Side-chain changes in a minibinder against replication factor A protein 3

The target was replication factor A protein 3 from Platyhelminthes: MDRTIGARFRVTGAMLPNLVGRDVCVVGTVLNVASTGQRVRLRCVDGREIECNLQSQLQTSPENCVAELQGRVRNPQGTELDVTAEPILFSKEASEKFDADLYAQAVQLTAQFDRFYLQPMET

The starting design was an 88-residue minibinder: MKEKIEKILDKHEFSKFYSEEGKEKVINLILEVDLDELLKNEKEFMETLKKVKELIKKHPESRSESFAIDIEIMESFLKFAKEVKKLQ

Structure prediction before any mutation:
Amino acid sequence: MDRTIGARFRVTGAMLPNLVGRDVCVVGTVLNVASTGQRVRLRCVDGREIECNLQSQLQTSPENCVAELQGRVRNPQGTELDVTAEPILFSKEASEKFDADLYAQAVQLTAQFDRFYLQPMET
Amino acid sequence: MKEKIEKILDKHEFSKFYSEEGKEKVINLILEVDLDELLKNEKEFMETLKKVKELIKKHPESRSESFAIDIEIMESFLKFAKEVKKLQ
Repeated sequence: MDRTIGARFRVTGAMLPNLVGRDVCVVGTVLNVASTGQRVRLRCVDGREIECNLQSQLQTSPENCVAELQGRVRNPQGTELDVTAEPILFSKEASEKFDADLYAQAVQLTAQFDRFYLQPMET
Repeated sequence: MKEKIEKILDKHEFSKFYSEEGKEKVINLILEVDLDELLKNEKEFMETLKKVKELIKKHPESRSESFAIDIEIMESFLKFAKEVKKLQ
């Protein structure tokens, strides 16, 4: 209920191989949704495509919408994300206005400050 | 030292996003990190945050509000870190 973690650790797709087991936030365009509604192929803002495993079935068909997914990087190749929070789906209008290149540039710089994201101690 | 850091933290608006438990985590984190390393790209980062804030102003109805909140938190935390460094 209380959010004790500050800003979400936002990353591009290319950063994911270095982040196995880490909690991250990725933004990208939904390319397709599996028939089960529990797996999404996402094109990250830097163009890299990843598979995202959802905890529950999506209630809408968000193809071509921008989505923000929070989850944990599953594999060493950085191609699979286990989504741990409710997906944030942009409206069609918001998706059209989203500047992926500027977002990627901002993420590239802000990722150097990952300690500011105040991740809990894992003991 | 924690008392001085807590007084600094309470002056920064980002602290309003944290519970009392969250504030303690921030204080403990700032005591553990290498502030010189943390802040080595601070000026470049602040310039980037300014550009992102301008982008957000261009898209006021965008669902990037969560990103805007993240940016404000990060900006305020860096300012907080800079003040803590002055104590050292």

The site had a largely hydrophobic helical face, including target L102, A106, L109, F113 and F116, and a charged patch of target R8, R10 and E68. The binder's fourth helix lay along the face, while its fifth reached the patch through S66 and D70. All structures and shifts in binding described here were computed, and none was measured.

1. Changing K to R at position 25 and F to L at position 45 weakened predicted binding. Binder K25, in the third helix, had no steady contact, whereas F45, in the fourth, had rested on target T110 and F113. Leucine may have covered that surface less well, but the candidate could not be placed reliably and the changes were not separated.

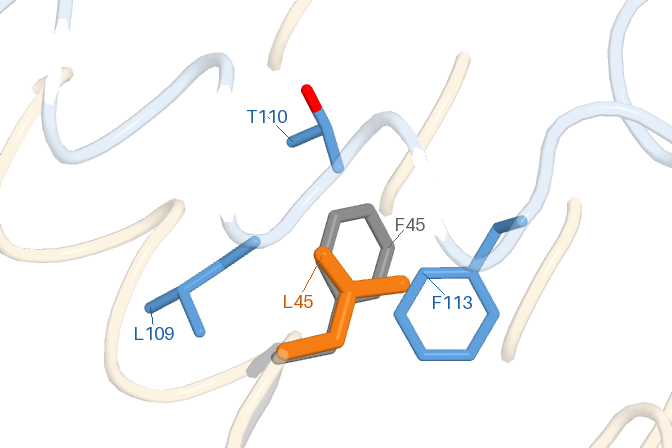
F to L at position 45, overlaid on the earlier pose, with the old side chain gray, the new one orange, and target L109, T110 and F113 blue. In every panel, a dashed line is a polar contact in that particular model; the text counts only contacts that most of the models share.

2. The candidate with Y to L at position 18 and F to N at position 45 was predicted to perform on par with the starting design, which was retained. Binder loop residue 18 left target T4 and grazed F116, while binder N45 met target L109 instead of T110 and F113. The pose shifted, and new contacts from binder L29 and V33 to target F116 may have offset the losses.

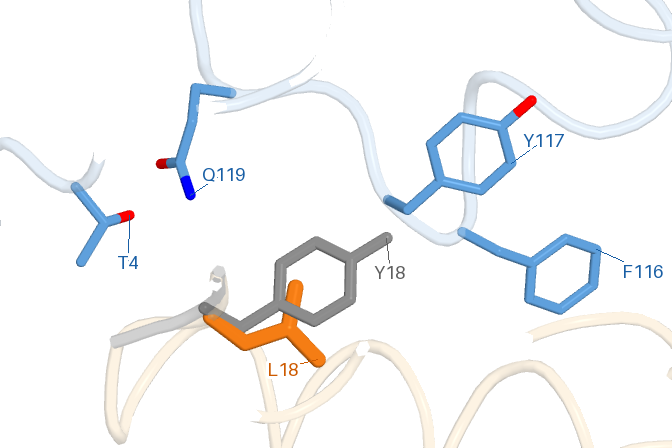
Y to L at position 18, overlaid on the new pose, with target T4, F116, Y117 and Q119.

3. Changing T to F at position 48 decreased the binder's predicted affinity. The threonine, in the fourth helix, had lain against target L109. No dependable pose emerged for the phenylalanine candidate, so the contacts did not explain the loss.

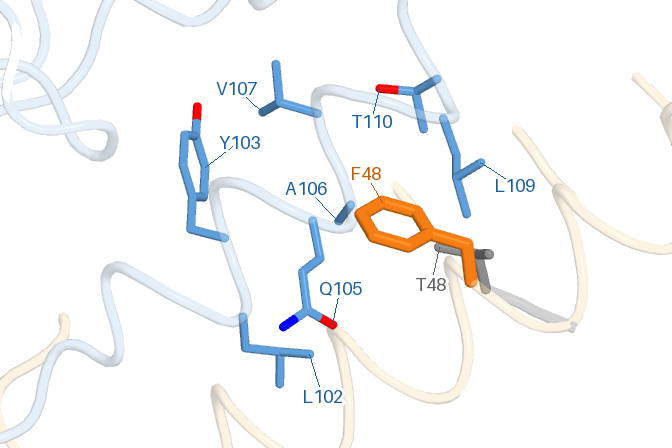
T to F at position 48, overlaid on the earlier pose, near target L102, Q105, A106 and L109.

4. After a change of F to W at position 17, the binder was expected to bind more loosely. Binder F17, in the second helix, had only brushed target R3. The larger ring may have disturbed the binder's own packing, although its placement was too uncertain to tell.

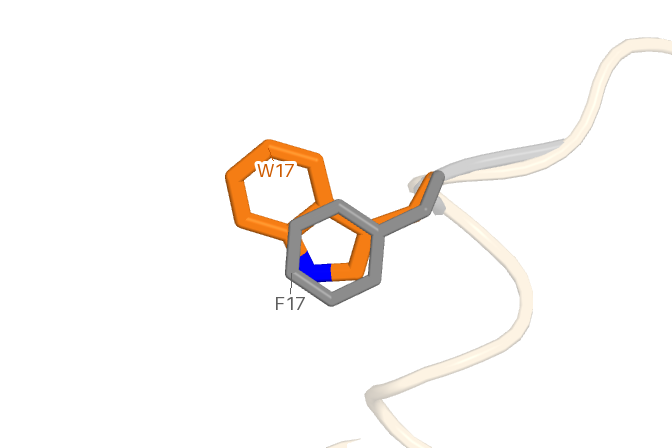
F to W at position 17, overlaid on the earlier pose, with no target residue close enough to draw.

5. Changing E to W at position 42 and D to L at position 70 shifted computed binding unfavorably. Binder E42, in the fourth helix, had no lasting contact, but D70 had formed salt bridges with target R8 and R10. Leucine cannot pair with arginine in that way, a plausible cause, though the changes came together and left the pose unresolved.

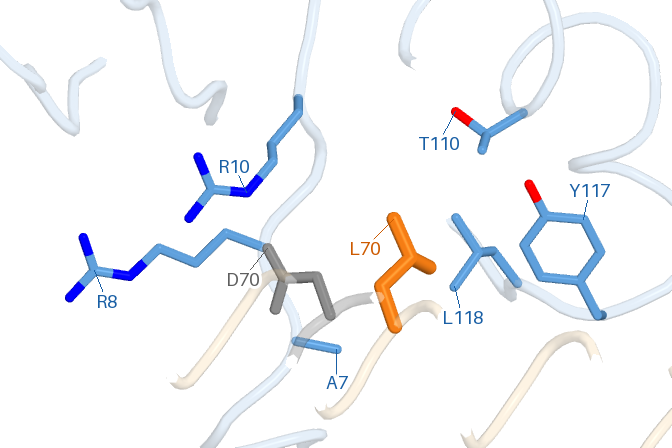
D to L at position 70, near target A7, R8 and R10.

6. The binder with R to Y at position 63 was predicted to outbind the starting design by a wide margin, and became the best design so far. This loop arginine had no steady partner, whereas tyrosine lay against target F98 and hydrogen-bonded to the backbone of target D99. A ring bearing a hydroxyl suits both roles and probably anchored the loop. The pose shifted, bringing binder L29 and I30 onto target F116.

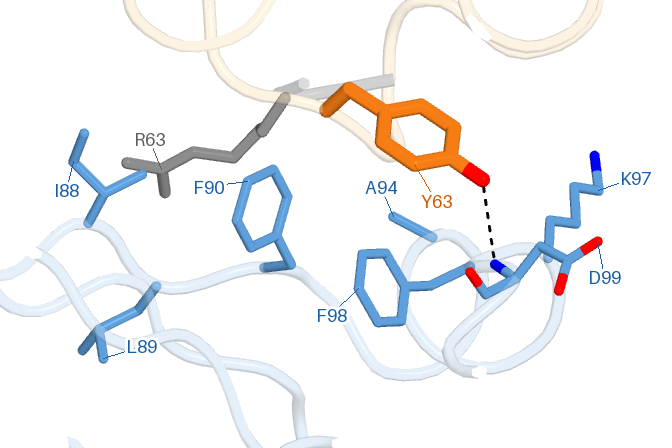
R to Y at position 63, near target F90, K97, F98 and D99.

7. Changing Y to L at position 18 and F to D at position 45 weakened modelled binding. Binder residue 18 lost its hydrogen bonds to the backbone of target T4 and I5. Binder F45 had covered target L109, T110 and F113, but aspartate reached only F113 in the shifted pose. A charge on this hydrophobic surface was probably costly, though its effect was not isolated.

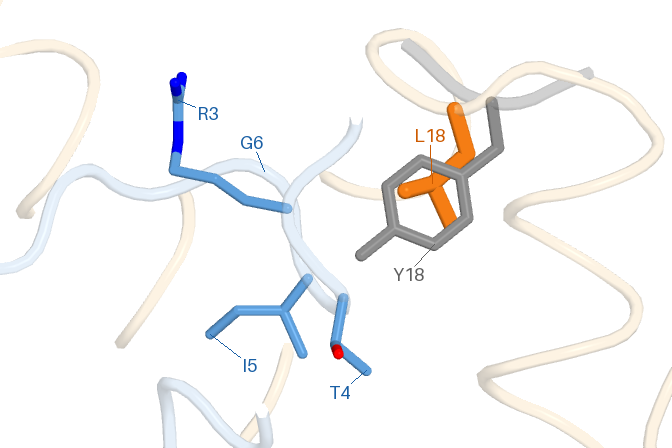
Y to L at position 18, overlaid on the new pose, with target R3, T4, I5 and G6.

8. The candidate with S to E at position 62 was predicted to perform worse than the best design so far. The loop serine had hydrogen-bonded to the backbone of target A94 and nestled against target K97 and F98. Glutamate merely skimmed this region, and the pose moved. The spot appeared to suit a small hydrogen-bond donor.

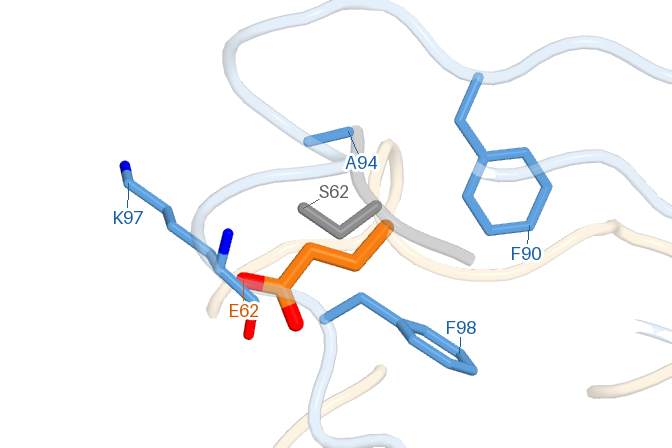
S to E at position 62, with target F90, A94, K97 and F98.

9. Changing L to Y at position 29 left predicted affinity about the same, and the change was not kept. In the third helix, tyrosine preserved the contact with target F116 and added target R115, while binder Y18 lost its hold on target T4. Gain and loss may have balanced.

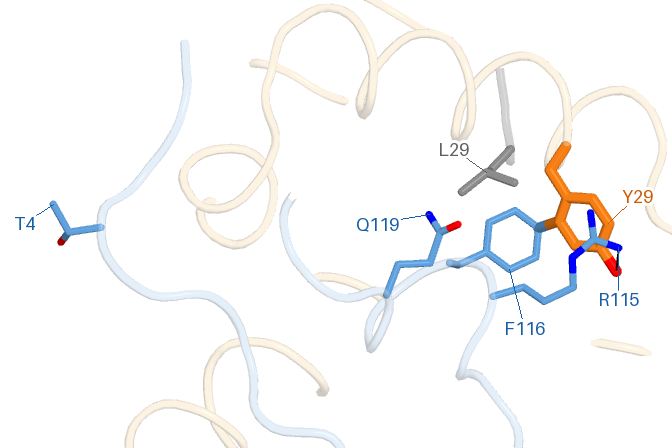
L to Y at position 29, with target T4, R115, F116 and Q119.

10. After changes of S to E at position 62 and F to Y at position 77, the binder was expected to bind far more loosely. No reliable pose was found. Binder F77, in the fifth helix, had sat among target I5, F113 and F116. Since E62 alone had done less harm, a hydroxyl in these nonpolar surroundings probably added to the penalty.

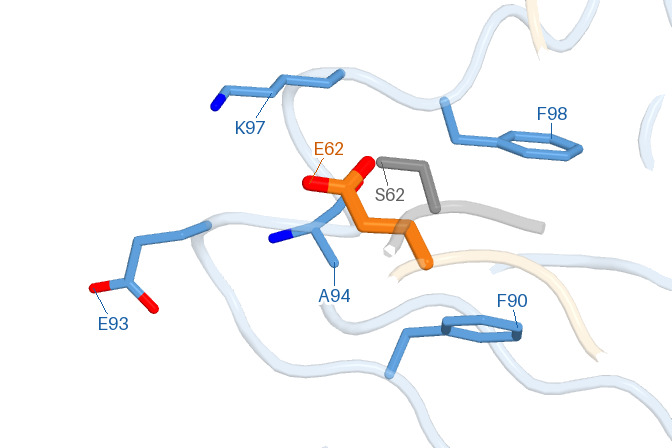
S to E at position 62, overlaid on the earlier pose, near target A94, K97 and F98.

11. Changing S to W at position 62 and D to Y at position 70 shifted predicted binding sharply for the worse. Binder W62 touched target A94 and K97 without serine's hydrogen bond. Binder Y70 hydrogen-bonded to target T110 but gave up the salt bridges to target R8 and R10. The pose rearranged, and the new ring contacts apparently could not replace the lost polar pairings.

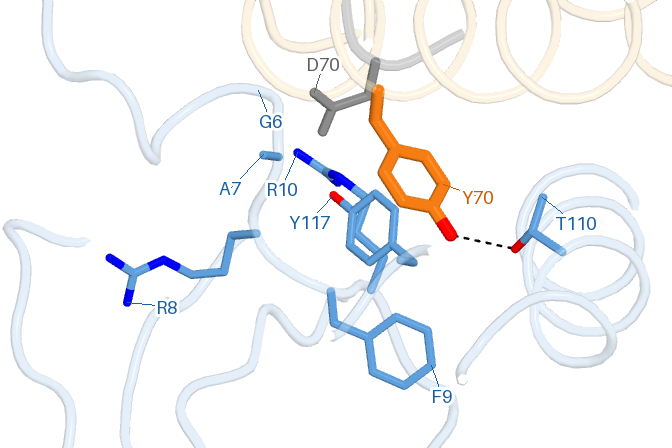
D to Y at position 70, near target R8, R10, T110 and Y117.

12. The binder with E to D at position 21 and F to N at position 67 fell far below the best design so far in predicted binding. Binder residue 21, in the third helix, went from no steady contact to grazing target P120. In the fifth helix, F67 had lain against target R10 and Y103, but asparagine kept only R10 as the pose shifted. Loss of the ring seemed the likelier cause, without being isolated.

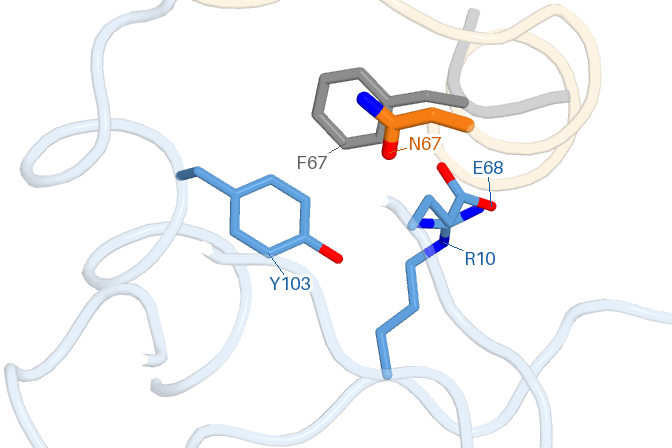
F to N at position 67, with target R10, E68 and Y103.

13. Changing H to Q at position 59 weakened computed binding. The loop histidine had leaned on target K97, which glutamine scarcely reached, and binder Y18 moved from target T4 toward F116 and Y117. A flat ring may have offered the lysine's long side chain a better resting surface.

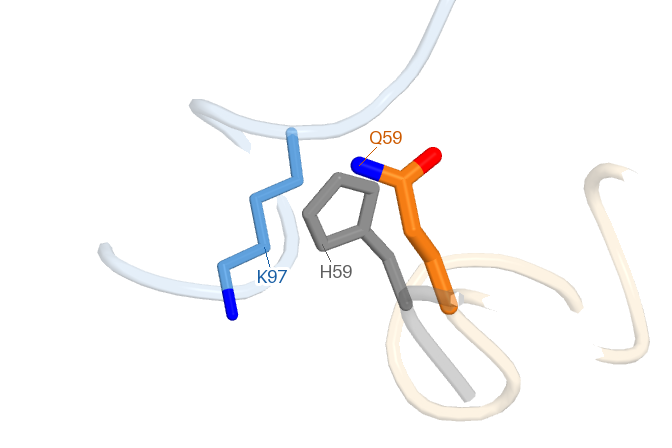
H to Q at position 59, with target K97.

14. The candidate with Y to L at position 18 and M to L at position 74 was predicted to perform far better, and became the best design so far. Binder residue 18 exchanged target T4 and I5 for Y117, which binder F14 also joined. In the fifth helix, residue 74 kept target T110 and F113 and traded Y117 for L109. Together the leucines appeared to improve the fit around the hydrophobic face.

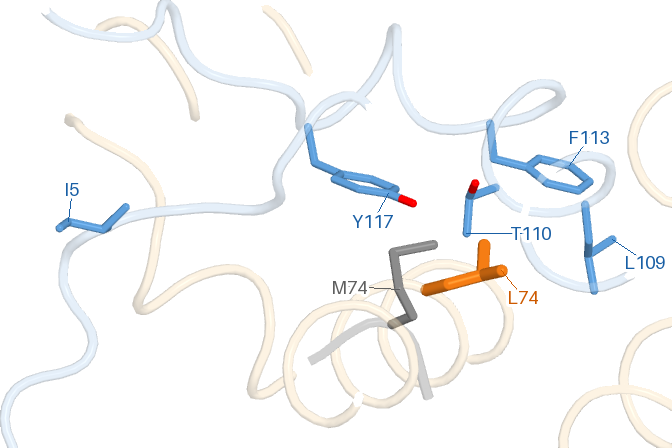
M to L at position 74, near target L109, T110, F113 and Y117.

15. Changing F to R at position 67 greatly decreased predicted affinity. Binder F67 had fitted against target R10, Y103 and A106, and the arginine candidate had no trustworthy pose. Repulsion from target R10 may have contributed, but the poor showing of candidate 12 suggested that the ring itself mattered.

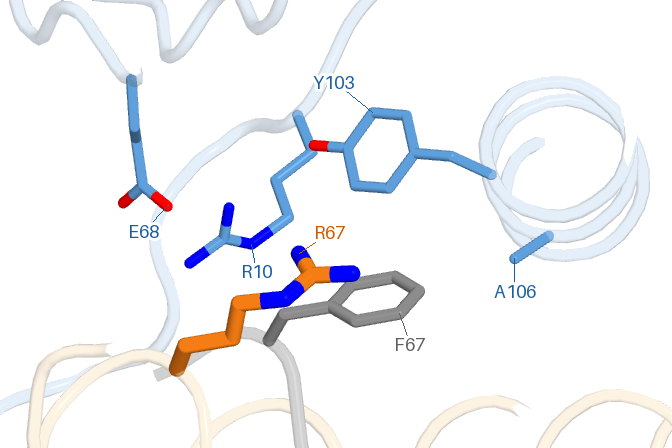
F to R at position 67, with target R10, E68, Y103 and A106.

16. The binder with L to V at position 38 and H to Y at position 59 roughly matched the best design so far in predicted binding, and neither change was kept. The shorter valine, in the fourth helix, held target F113 but lost F116. Binder Y59 stayed against target K97, consistent with a preference for a ring there.

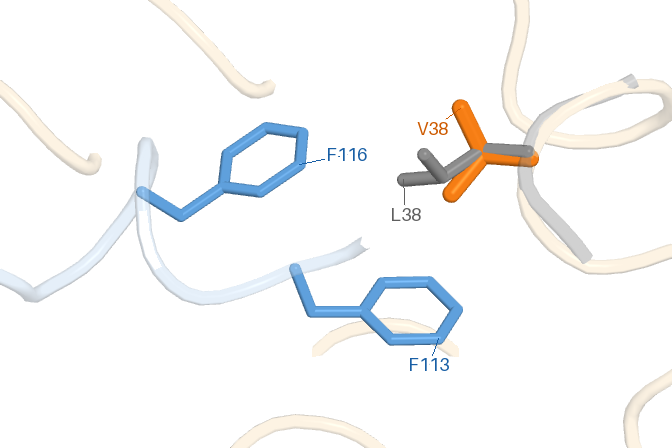
L to V at position 38, with target F113 and F116.

17. Changing L back to Y at position 18 weakened predicted binding. Tyrosine kept the contact with target Y117 and added hydrogen bonds to the backbone of target F116 and Y117, but binder F14 lost its own contact with Y117. Leucine was thus favored in this setting, perhaps because it left room for F14, although candidates 2 and 7 had carried it without a net gain.

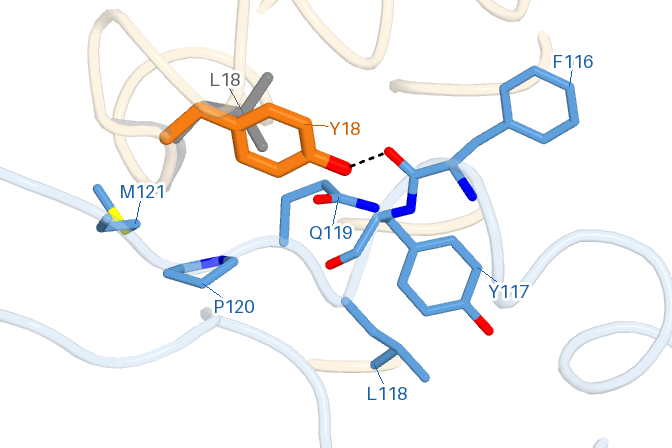
L to Y at position 18, near target F116, Y117 and Q119.

18. After changes of K to R at position 16 and T to F at position 48, the binder was expected to bind more tightly, and became the best design so far. Binder K16, in the second helix, had brushed target R3, and arginine made no steady contact. Binder T48 had touched only target L109, whereas phenylalanine spanned L102, Q105, A106 and L109. The ring was the likelier contributor, yet alone it had hurt in candidate 3, so any benefit presumably depended on the intervening changes or on R16.

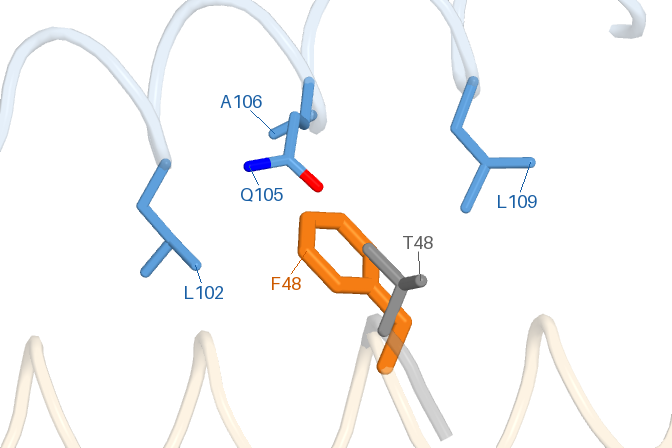
T to F at position 48, with target L102, Q105, A106 and L109.

19. Changing H to K at position 59 shifted modelled binding unfavorably. The new lysine hardly met target K97, where histidine had rested, and binder L55 lost target D99. Like charges may have repelled, but neutral glutamine had also fared worse, pointing to the missing ring as a shared cause.

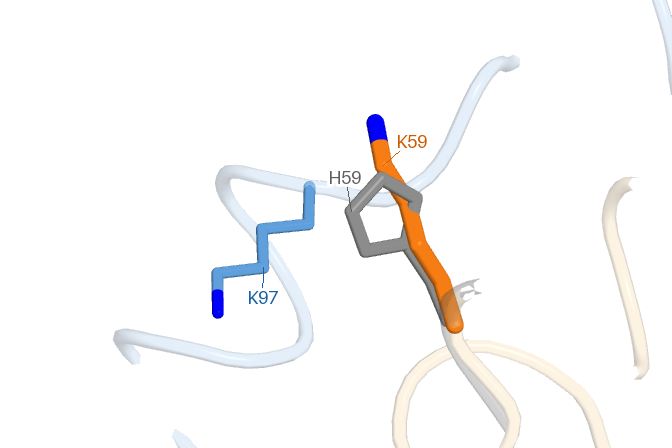
H to K at position 59, with target K97.

Candidate 18 was the best overall, with predicted binding far better than that of the starting design. It carried K to R at position 16, Y to L at 18, T to F at 48, R to Y at 63 and M to L at 74.

Its sequence was: MKEKIEKILDKHEFSRFLSEEGKEKVINLILEVDLDELLKNEKEFMEFLKKVKELIKKHPESYSESFAIDIEILESFLKFAKEVKKLQ

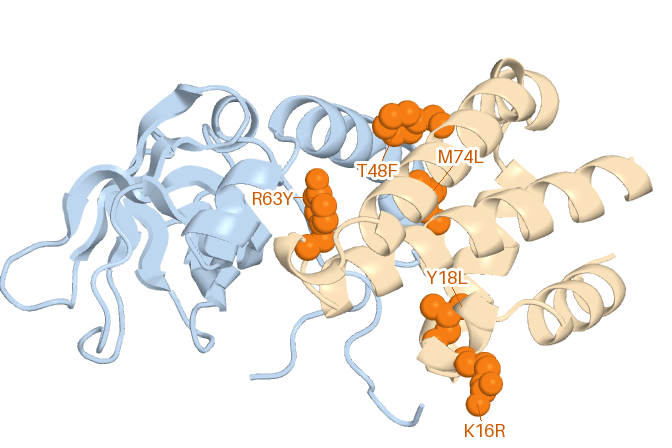
The final complex, with the target pale blue, the binder pale orange and the side chains that differ from the start as orange spheres.

For this target, the predictions favored broad hydrophobic cover of the helical face from L102 to Y117. Binder F45, L74 and F77 supplied it around target F113, with L18 against target Y117 and, in the final setting, F48 along target L102 to L109. Binder positions 29 and 38 appeared more tolerant.

Around target A94 to D99, the predictions favored a binder loop with a ring at position 59, a small hydrogen-bond donor at 62 and tyrosine at 63, the clearest gain from a single change. Beside target R10, they favored phenylalanine at binder position 67 and aspartate at 70. They disfavored candidates that put charge or added polarity into the hydrophobic contacts at positions 45, 67 or 77 (although asparagine at 45 was tolerated in one pairing), enlarged residue 62, removed the ring at 59 or gave up the acid at 70.